Editing an antibody Fv against a bacterial glyoxalase

The target was a bacterial glyoxalase: MPPDSAAPRRAPSARASTEFLGFEHVQIVIPDGEERRAREFYVDVLGFTEIVRPESLGGTGGGWFRNGAVQLHLGAARDFHPASKAHPAWIVPDLADLVARCETAGRTIESAVPLPGFERVHVYDPFGNRLELMERTA

The starting Fv, with heavy (HC) and light (LC) chains each numbered sequentially: VH: EVQLQQSGPDLVKPGASVKISCKTSGYIFTSYNLHWVKQSHGKSLEWIGGILTIFGIASYNQKFKDKATMTVDKSSSTGYMELRSLTSEDSAVYYCTRTEITEDGSPTLDYWGQGTLVTVSS VL: DIQMTQTTSSLSASLGDRVTITCSASQGINYFLNWYQQKPDGTVKLLIYYTSKLQSGVPSRFSGSGSGTDYSLTISNLEPEDIATYYCQQSLEYPYTFGGGTKLEIK

Co-folded model of the target and the binder:
Amino acid sequence: MPPDSAAPRRAPSARASTEFLGFEHVQIVIPDGEERRAREFYVDVLGFTEIVRPESLGGTGGGWFRNGAVQLHLGAARDFHPASKAHPAWIVPDLADLVARCETAGRTIESAVPLPGFERVHVYDPFGNRLELMERTA
Amino acid sequence: EVQLQQSGPDLVKPGASVKISCKTSGYIFTSYNLHWVKQSHGKSLEWIGGILTIFGIASYNQKFKDKATMTVDKSSSTGYMELRSLTSEDSAVYYCTRTEITEDGSPTLDYWGQGTLVTVSS
Amino acid sequence: DIQMTQTTSSLSASLGDRVTITCSASQGINYFLNWYQQKPDGTVKLLIYYTSKLQSGVPSRFSGSGSGTDYSLTISNLEPEDIATYYCQQSLEYPYTFGGGTKLEIK
């Protein structure tokens, strides 16, 4: 490989000391062509707001969304398999109200074994992807 | 052991109400939903609804929303379903059952009560 | 609502036979399919969840398969205690819905 006259590559730190600063986003996969049903849930029920996806990324389908500090990307896939085990867990200020909204929308909602410091439930989106919704108790 | 113990059979008159109990034991009541299922004689199973035991929030099959009312009593780990304005079409066996989220993350009805026969007669 | 259909309402077989019971959904249910056994005394037990996973305590002669809208339950080496009615049920969304049931009888 021909050498480049660019500066040497930066050497890594000797120890793994990196602090992760948070999630920039989470991606959830949806079936290709189901964006309307996904918006009926993620926007109309969960209260996400659709945001602009940069044109420079190319591709079609899905969409980008935000609710407060949470950014959600919906990615469309032709060979869809639901993420019924892997899931995000979102902290919300009023779990009972959000659960009631999910119930009204006909979503499957399941109780969960308690975690210290939280009340929580699991909700399935229209495609079988699992979500965890939590509220701090202390 | 997980157990769902239902109240005994009821013979009731048309127009009356009946309240069926489902006493649970062997697990943390508020960690699992309860569901109710109807089976008319010789017929399939029909889902009536489910109740989030932690919040007492019920989801109903639209067919039964004007017929059934599900409630819970956390202090006794007991679920209830009241059927109102009974007719002969309400004569059936009624089951309570519990959901669990399986290892693959999907819901299932993993434990069932023994069933409660309700007979509506003149 | 998702409609679940078991076209075979009754099925007769001999001890030791391999039996397959089918179930179809009116739309894709993404593997959210459970099978239940109801004995003649009315007792209901979970057999199979998530299409193909065996519930604890269920004999390995029971198996499930399928995808999309089409699912099946197979019983290999039929035994006398398998006299029962078998129901499929989707758990993707409310209302949960059951198939019409398939009654299995021993010849």
């Amino acid at each position: 490989m021909p050498p480049d006259s660019a500066a040497p590559r930066r050497a890594p730190s000797a120890r793994a000391s990196t602090e992760f600063l948070g999630f920039e986003h989470v991606q959830i996969v949806i079936p290709d062509g189901e964006e309307r049903r996904a918006r009926e849930f993620y926007v109309d029920v969960l209260g996400f707001t659709e945001i602009v996806r940069p044109e420079s990324l190319g591709g079609t389908g899905g969409g980008w969304f935000r609710n407060g500090a949470v950014q959600l990307h919906l990615g469309a896939a032709r060979d869809f398999h639901p993420a019924s085990k892997a899931h995000p867990a979102w902290i919300v200020p009023d779990l009972a109200d959000l659960v009631a909204r999910c119930e009204t929308a006909g979503r499957t909602i399941e109780s969960a074994v308690p975690l210290p410091g939280f009340e929580r439930v699991h909700v399935y989106d229209p495609f079988g992807n699992r979500l965890e919704l939590m509220e701090r108790t202390a | 052991e997980v157990q769902l113990q239902q109240s005994g059979p009821d013979l009731v008159k048309p127009g009356a109400s009946v309240k069926i109990s489902c006493k649970t034991s062997g697990y943390i009541f508020t960690s699992y939903n309860l569901h109710w299922v109807k089976q008319s004689h010789g017929k399939s199973l029909e889902w009536i609804g489910g109740i989030l035991t932690i919040f007492g929030i019920a989801s109903y099959n639209q067919k039964f929303k004007d017929k059934a009312t599900m409630t819970v009593d956390k202090s006794s780990s007991t679920g209830y379903m009241e059927l109102r304005s009974l007719t002969s079409e309400d004569s059936a066996v009624y089951y309570c059952t519990r959901t669990e989220i399986t290892e693959d993350g999907s819901p299932t009805l993993d434990y069932w009560g023994q069933g409660t026969l309700v007979t509506v007669s003149s | 609502d998702i409609q679940m259909t078991q076209t075979t309402s009754s099925l007769s077989a001999s001890l030791g036979d391999r039996v397959t019971i089918t179930c179809s959904a009116s739309q894709g249910i993404n593997y959210f399919l459970n099978w239940y056994q109801q004995k003649p005394d009315g007792t209901v037990k979970l057999l199979i969840y998530y299409t193909s996973k065996l519930q604890s305590g269920v004999p390995s002669r029971f198996s499930g398969s399928g995808s999309g809208t089409d699912y099946s339950l197979t019983i290999s080496n039929l035994e006398p205690e398998d006299i029962a009615t078998y129901y499929c049920q989707q758990s993707l969304e409310y209302p949960y819905t059951f198939g019409g049931g398939t009654k299995l009888e021993i010849k």

Every structure and effect on binding reported here came from computation, not experiment.

In the first step, predicted binding after HC p.Glu103Asn, LC p.Asn30Thr and LC p.Tyr31Asn was weaker. The original residues had hydrogen-bonded to target Lys85, Phe127 and His81, respectively. The variant could not be placed reliably, leaving the cause unresolved, and the starting design remained the parent sequence.

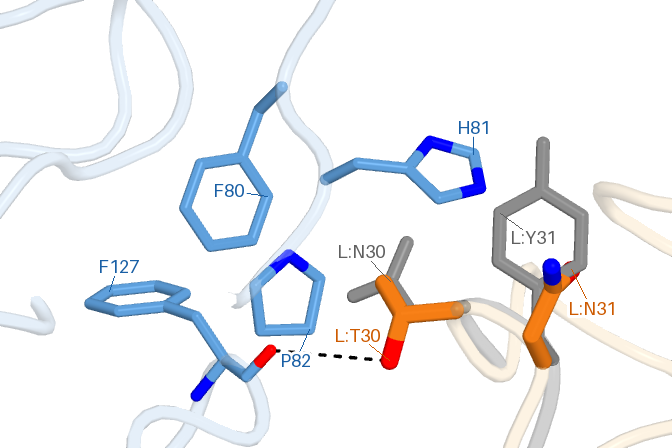
LC p.Asn30Thr and p.Tyr31Asn near target Phe80, His81, Pro82 and Phe127, with old side chains gray, new ones orange and target residues blue. Dashes in these pictures mark polar contacts in a single prediction; the text follows the consensus of the predictions, so the two can differ.

With HC p.Ser31Gly, HC p.Ile101Thr and LC p.Asn30Tyr introduced, predicted affinity rose. In CDR-L1, Tyr30 traded asparagine's hydrogen bond for broader packing against target Pro31, Phe80, Pro82 and Phe127, a ring-rich patch plausibly suited to an aromatic. Both HC replacements made lighter contact than before. No edit could be credited alone, and all three entered the parent sequence.

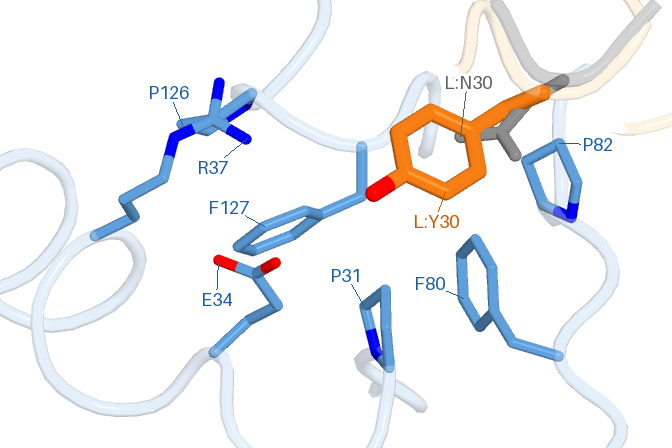
LC p.Asn30Tyr beside target Pro31, Phe80, Pro82 and Phe127.

With LC p.Tyr96Trp, the modelled hold on the target tightened greatly. This CDR-L3 tyrosine had rested against target Thr108 and hydrogen-bonded to Glu110. Tryptophan both packed against and hydrogen-bonded to Thr108, while the LC Ser91 backbone gained another bond to it. Firmer anchoring of the loop apparently outweighed the lost Glu110 contacts, and the edit was kept.

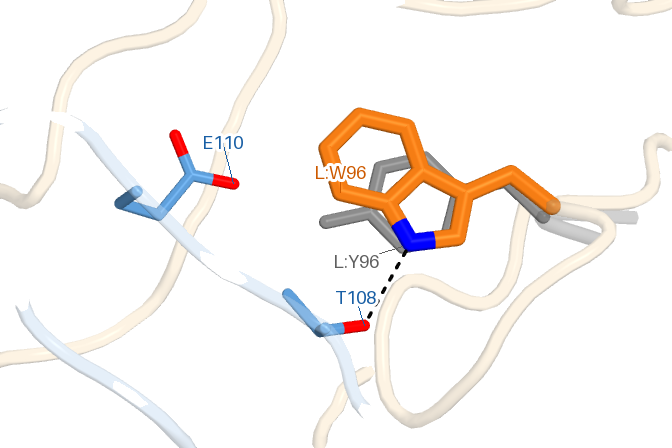
LC p.Tyr96Trp with target Thr108 and Glu110.

Binding after HC p.Leu52Ser, HC p.Thr102Trp and LC p.Leu92Met was predicted to be much weaker. HC Trp102 reached target Val113, and LC Met92 added packing on Pro126, Phe127 and Gly128. In CDR-H2, however, serine gave up leucine's contacts with target Ile109 and Glu110, a loss that may have outweighed those gains. The set was dropped.

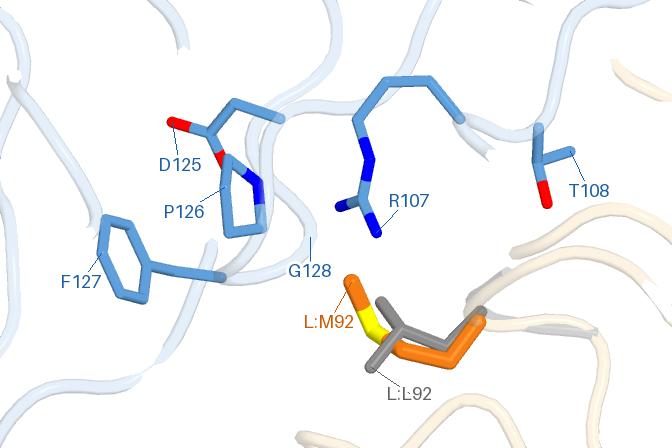
LC p.Leu92Met near target Thr108, Pro126, Phe127 and Gly128.

With HC p.Gly105Arg and LC p.Leu92Phe introduced, computed affinity fell sharply. In CDR-H3, Arg105 made a backbone hydrogen bond to target Arg130, which glycine had only brushed. LC Phe92 lay against target Pro126 and Phe127, but the backbone bonds from LC positions 91 and 92 to Thr108 disappeared, suggesting a disturbed anchor. Neither edit was retained.

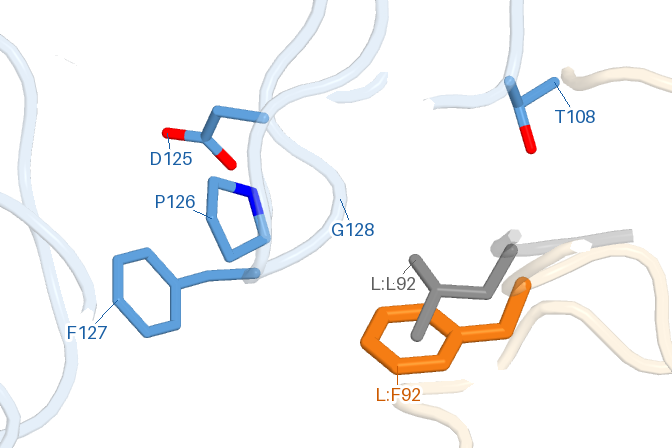
LC p.Leu92Phe near target Thr108, Pro126 and Phe127.

With HC p.Thr101Glu, LC p.Tyr30Ile and LC p.Trp96Tyr, the predicted hold loosened greatly. No dependable model of the complex emerged. The edits removed the LC Tyr30 ring, undid the favorable tryptophan and put an acid where threonine had skirted target Glu110. Any of these could have contributed, and the parent sequence stood.

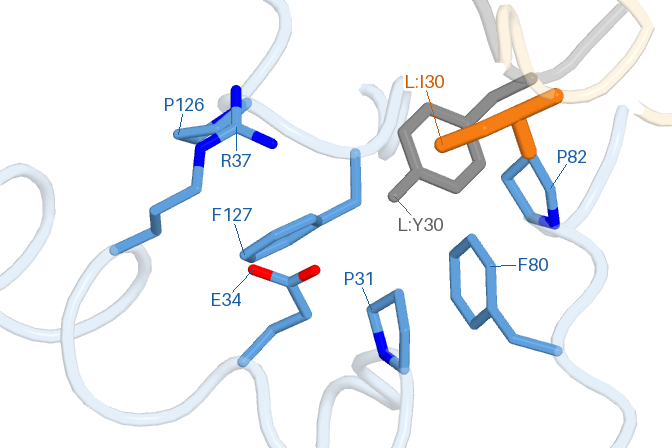
LC p.Tyr30Ile beside target Pro31, Phe80, Pro82 and Phe127.

Predicted binding after HC p.Thr53Pro and HC p.Thr99Ser was stronger. At the base of CDR-H3, Ser99 hydrogen-bonded to target Glu110, where threonine had only packed in the parent sequence. The smaller side chain may have presented its hydroxyl more easily. HC Pro53, like its predecessor, merely grazed target Ser111, though an effect on loop shape remained possible. Both edits were carried forward.

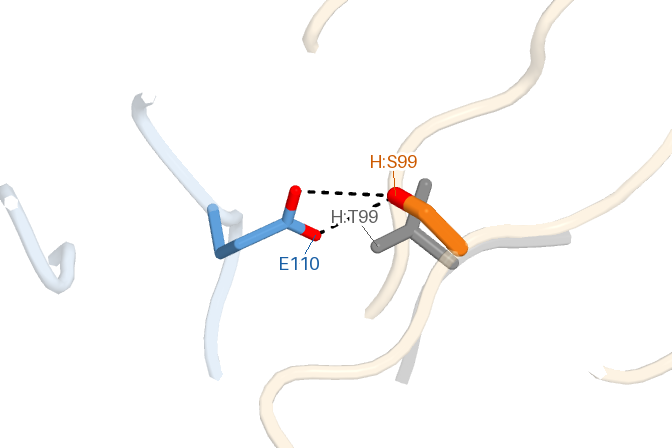
HC p.Thr99Ser with target Glu110.

With HC p.Ser99Lys introduced, modelled affinity fell. Lysine packed against target Glu110 without forming a salt bridge, lost serine's hydrogen bond and brought positive charge close to target Arg130. HC Thr101 also lost its contacts with target Glu110, His122 and Tyr124. Crowding and repulsion were likely explanations, and serine stayed.

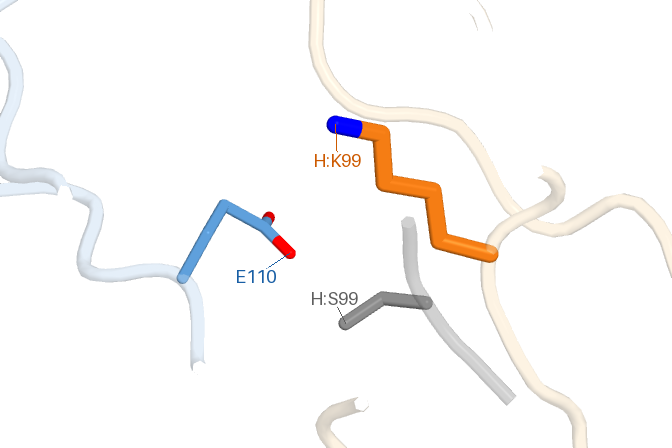
HC p.Ser99Lys with target Glu110.

With HC p.Gly31Pro, the computed hold was essentially unchanged. In CDR-H1, proline packed on target Val113, which glycine had scarcely reached, but HC Tyr32 lost its own contact there. One contact seemed simply to replace another, and glycine was retained.

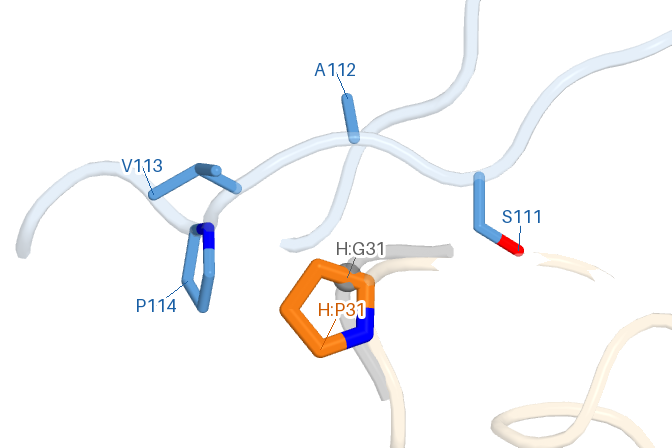
HC p.Gly31Pro near target Ser111, Ala112, Val113 and Pro114.

Binding after HC p.Ser99Leu and HC p.Pro107Leu was predicted to be far weaker. Leu99 touched target Glu110 but had no hydroxyl to offer it. Leu107 met the same target residues as proline, Thr108, Glu110 and Tyr124, yet HC Thr101 came away from His122 and Tyr124. Added bulk or the loss of proline's rigidity may have reshaped CDR-H3. The pair was discarded.

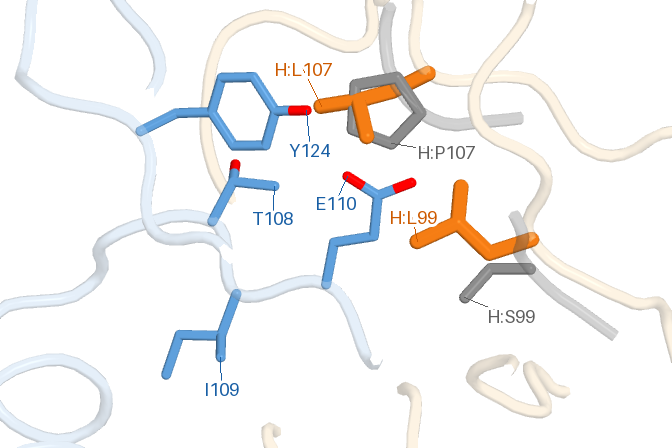
HC p.Ser99Leu and p.Pro107Leu near target Thr108, Glu110 and Tyr124.

With HC p.Pro107Arg and LC p.Tyr94Phe introduced, predicted affinity dropped steeply. HC Arg107 lost proline's contact with target Thr108. LC Tyr94 had lain along target Gly106, Arg107 and Thr108 and hydrogen-bonded to the Ile109 backbone, whereas phenylalanine, lacking the hydroxyl, kept only the Thr108 packing. Either loss could have mattered, and neither edit was adopted.

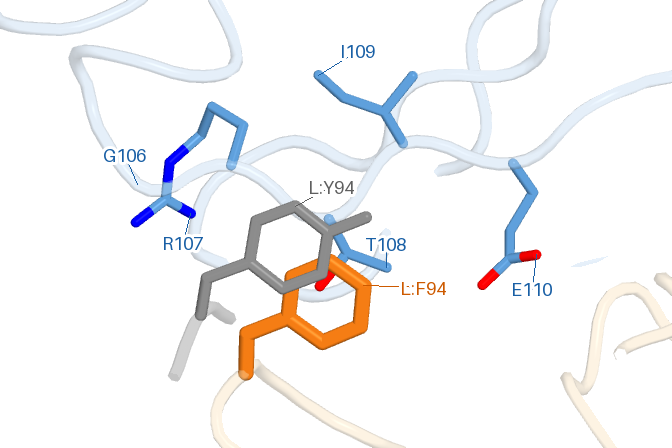
LC p.Tyr94Phe along the target loop from Gly106 to Glu110.

With HC p.Gly105His and LC p.Leu92Arg, the modelled hold loosened markedly. HC His105 gained a backbone bond to target Arg130. LC Arg92 bonded to the target Pro126 backbone but lost the bond to Thr108, and HC Ser59 parted from target Glu103. As in the earlier step at these positions, new bonds apparently failed to compensate for weaker anchoring. The parent sequence stood.

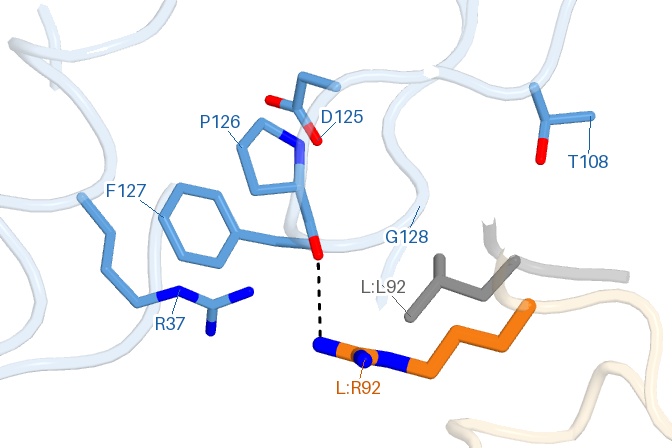
LC p.Leu92Arg near target Thr108 and Pro126.

Predicted binding after HC p.Phe55Leu and LC p.Phe32Arg was weaker. In CDR-H2, phenylalanine had covered Leu95, Ala96 and Val99 on a target helix, while leucine missed Leu95. LC Arg32 gained a hydrogen bond to the target Gly128 backbone but gave up packing on Tyr124. Both sites may have needed the breadth of a ring, and the phenylalanines stayed.

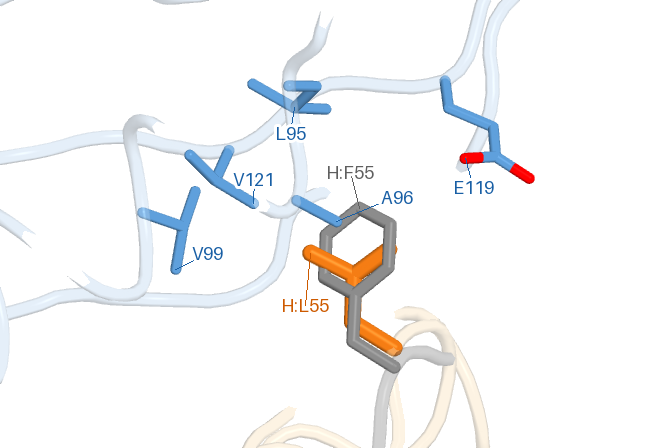
HC p.Phe55Leu beside target Leu95, Ala96 and Val99.

With HC p.Ile28Val and HC p.Ile54Val introduced, computed affinity held about steady. The shorter side chains gave up a glancing contact with target Val113 and most of the packing on target Glu119, respectively. Those contacts seemed to contribute little, and the edits were not kept.

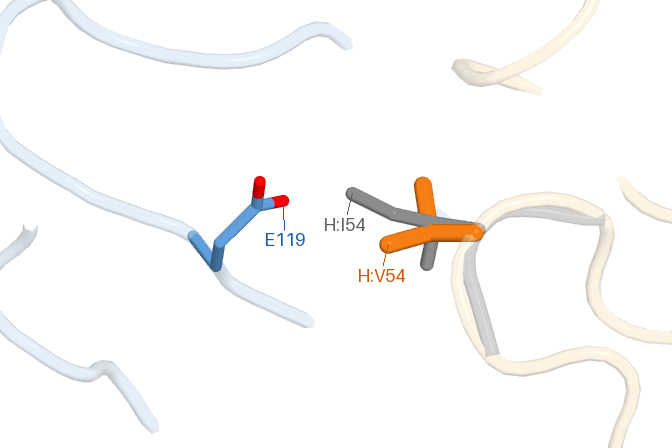
HC p.Ile54Val with target Glu119.

The best design carried HC p.Ser31Gly, p.Thr53Pro, p.Thr99Ser and p.Ile101Thr with LC p.Asn30Tyr and p.Tyr96Trp. Its interface was modelled with confidence, and it was predicted to bind far better than the starting Fv.

Its sequence was: VH: EVQLQQSGPDLVKPGASVKISCKTSGYIFTGYNLHWVKQSHGKSLEWIGGILPIFGIASYNQKFKDKATMTVDKSSSTGYMELRSLTSEDSAVYYCTRSETTEDGSPTLDYWGQGTLVTVSS VL: DIQMTQTTSSLSASLGDRVTITCSASQGIYYFLNWYQQKPDGTVKLLIYYTSKLQSGVPSRFSGSGSGTDYSLTISNLEPEDIATYYCQQSLEYPWTFGGGTKLEIK

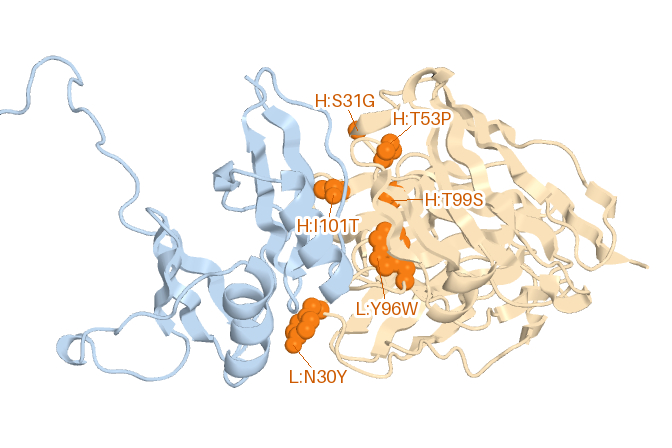
The final complex, with the target pale blue, the binder pale orange and side chains that differ from the start as orange spheres.

Overall, the predictions favored a binder anchored on the target loop from Gly106 to Ser111. The clearest preference was tryptophan at LC 96 against target Thr108, supported by CDR-L3 backbone hydrogen bonds. A small hydroxyl side chain at HC 99 suited target Glu110, where lysine did worse. Evidence from grouped edits also favored tyrosine at LC 94 along that loop, and aromatics at LC 30 on target Phe80 and Phe127, LC 32 on Tyr124 and HC 55 on the Leu95 helix.

The predictions disfavored sets that replaced LC Leu92, HC Gly105 or HC Pro107, although none of these was changed alone. Modest edits at HC 28, 31 and 54 made little difference. New contacts generally failed to help when established ones around target Thr108, Glu110 and Tyr124 were lost without replacement.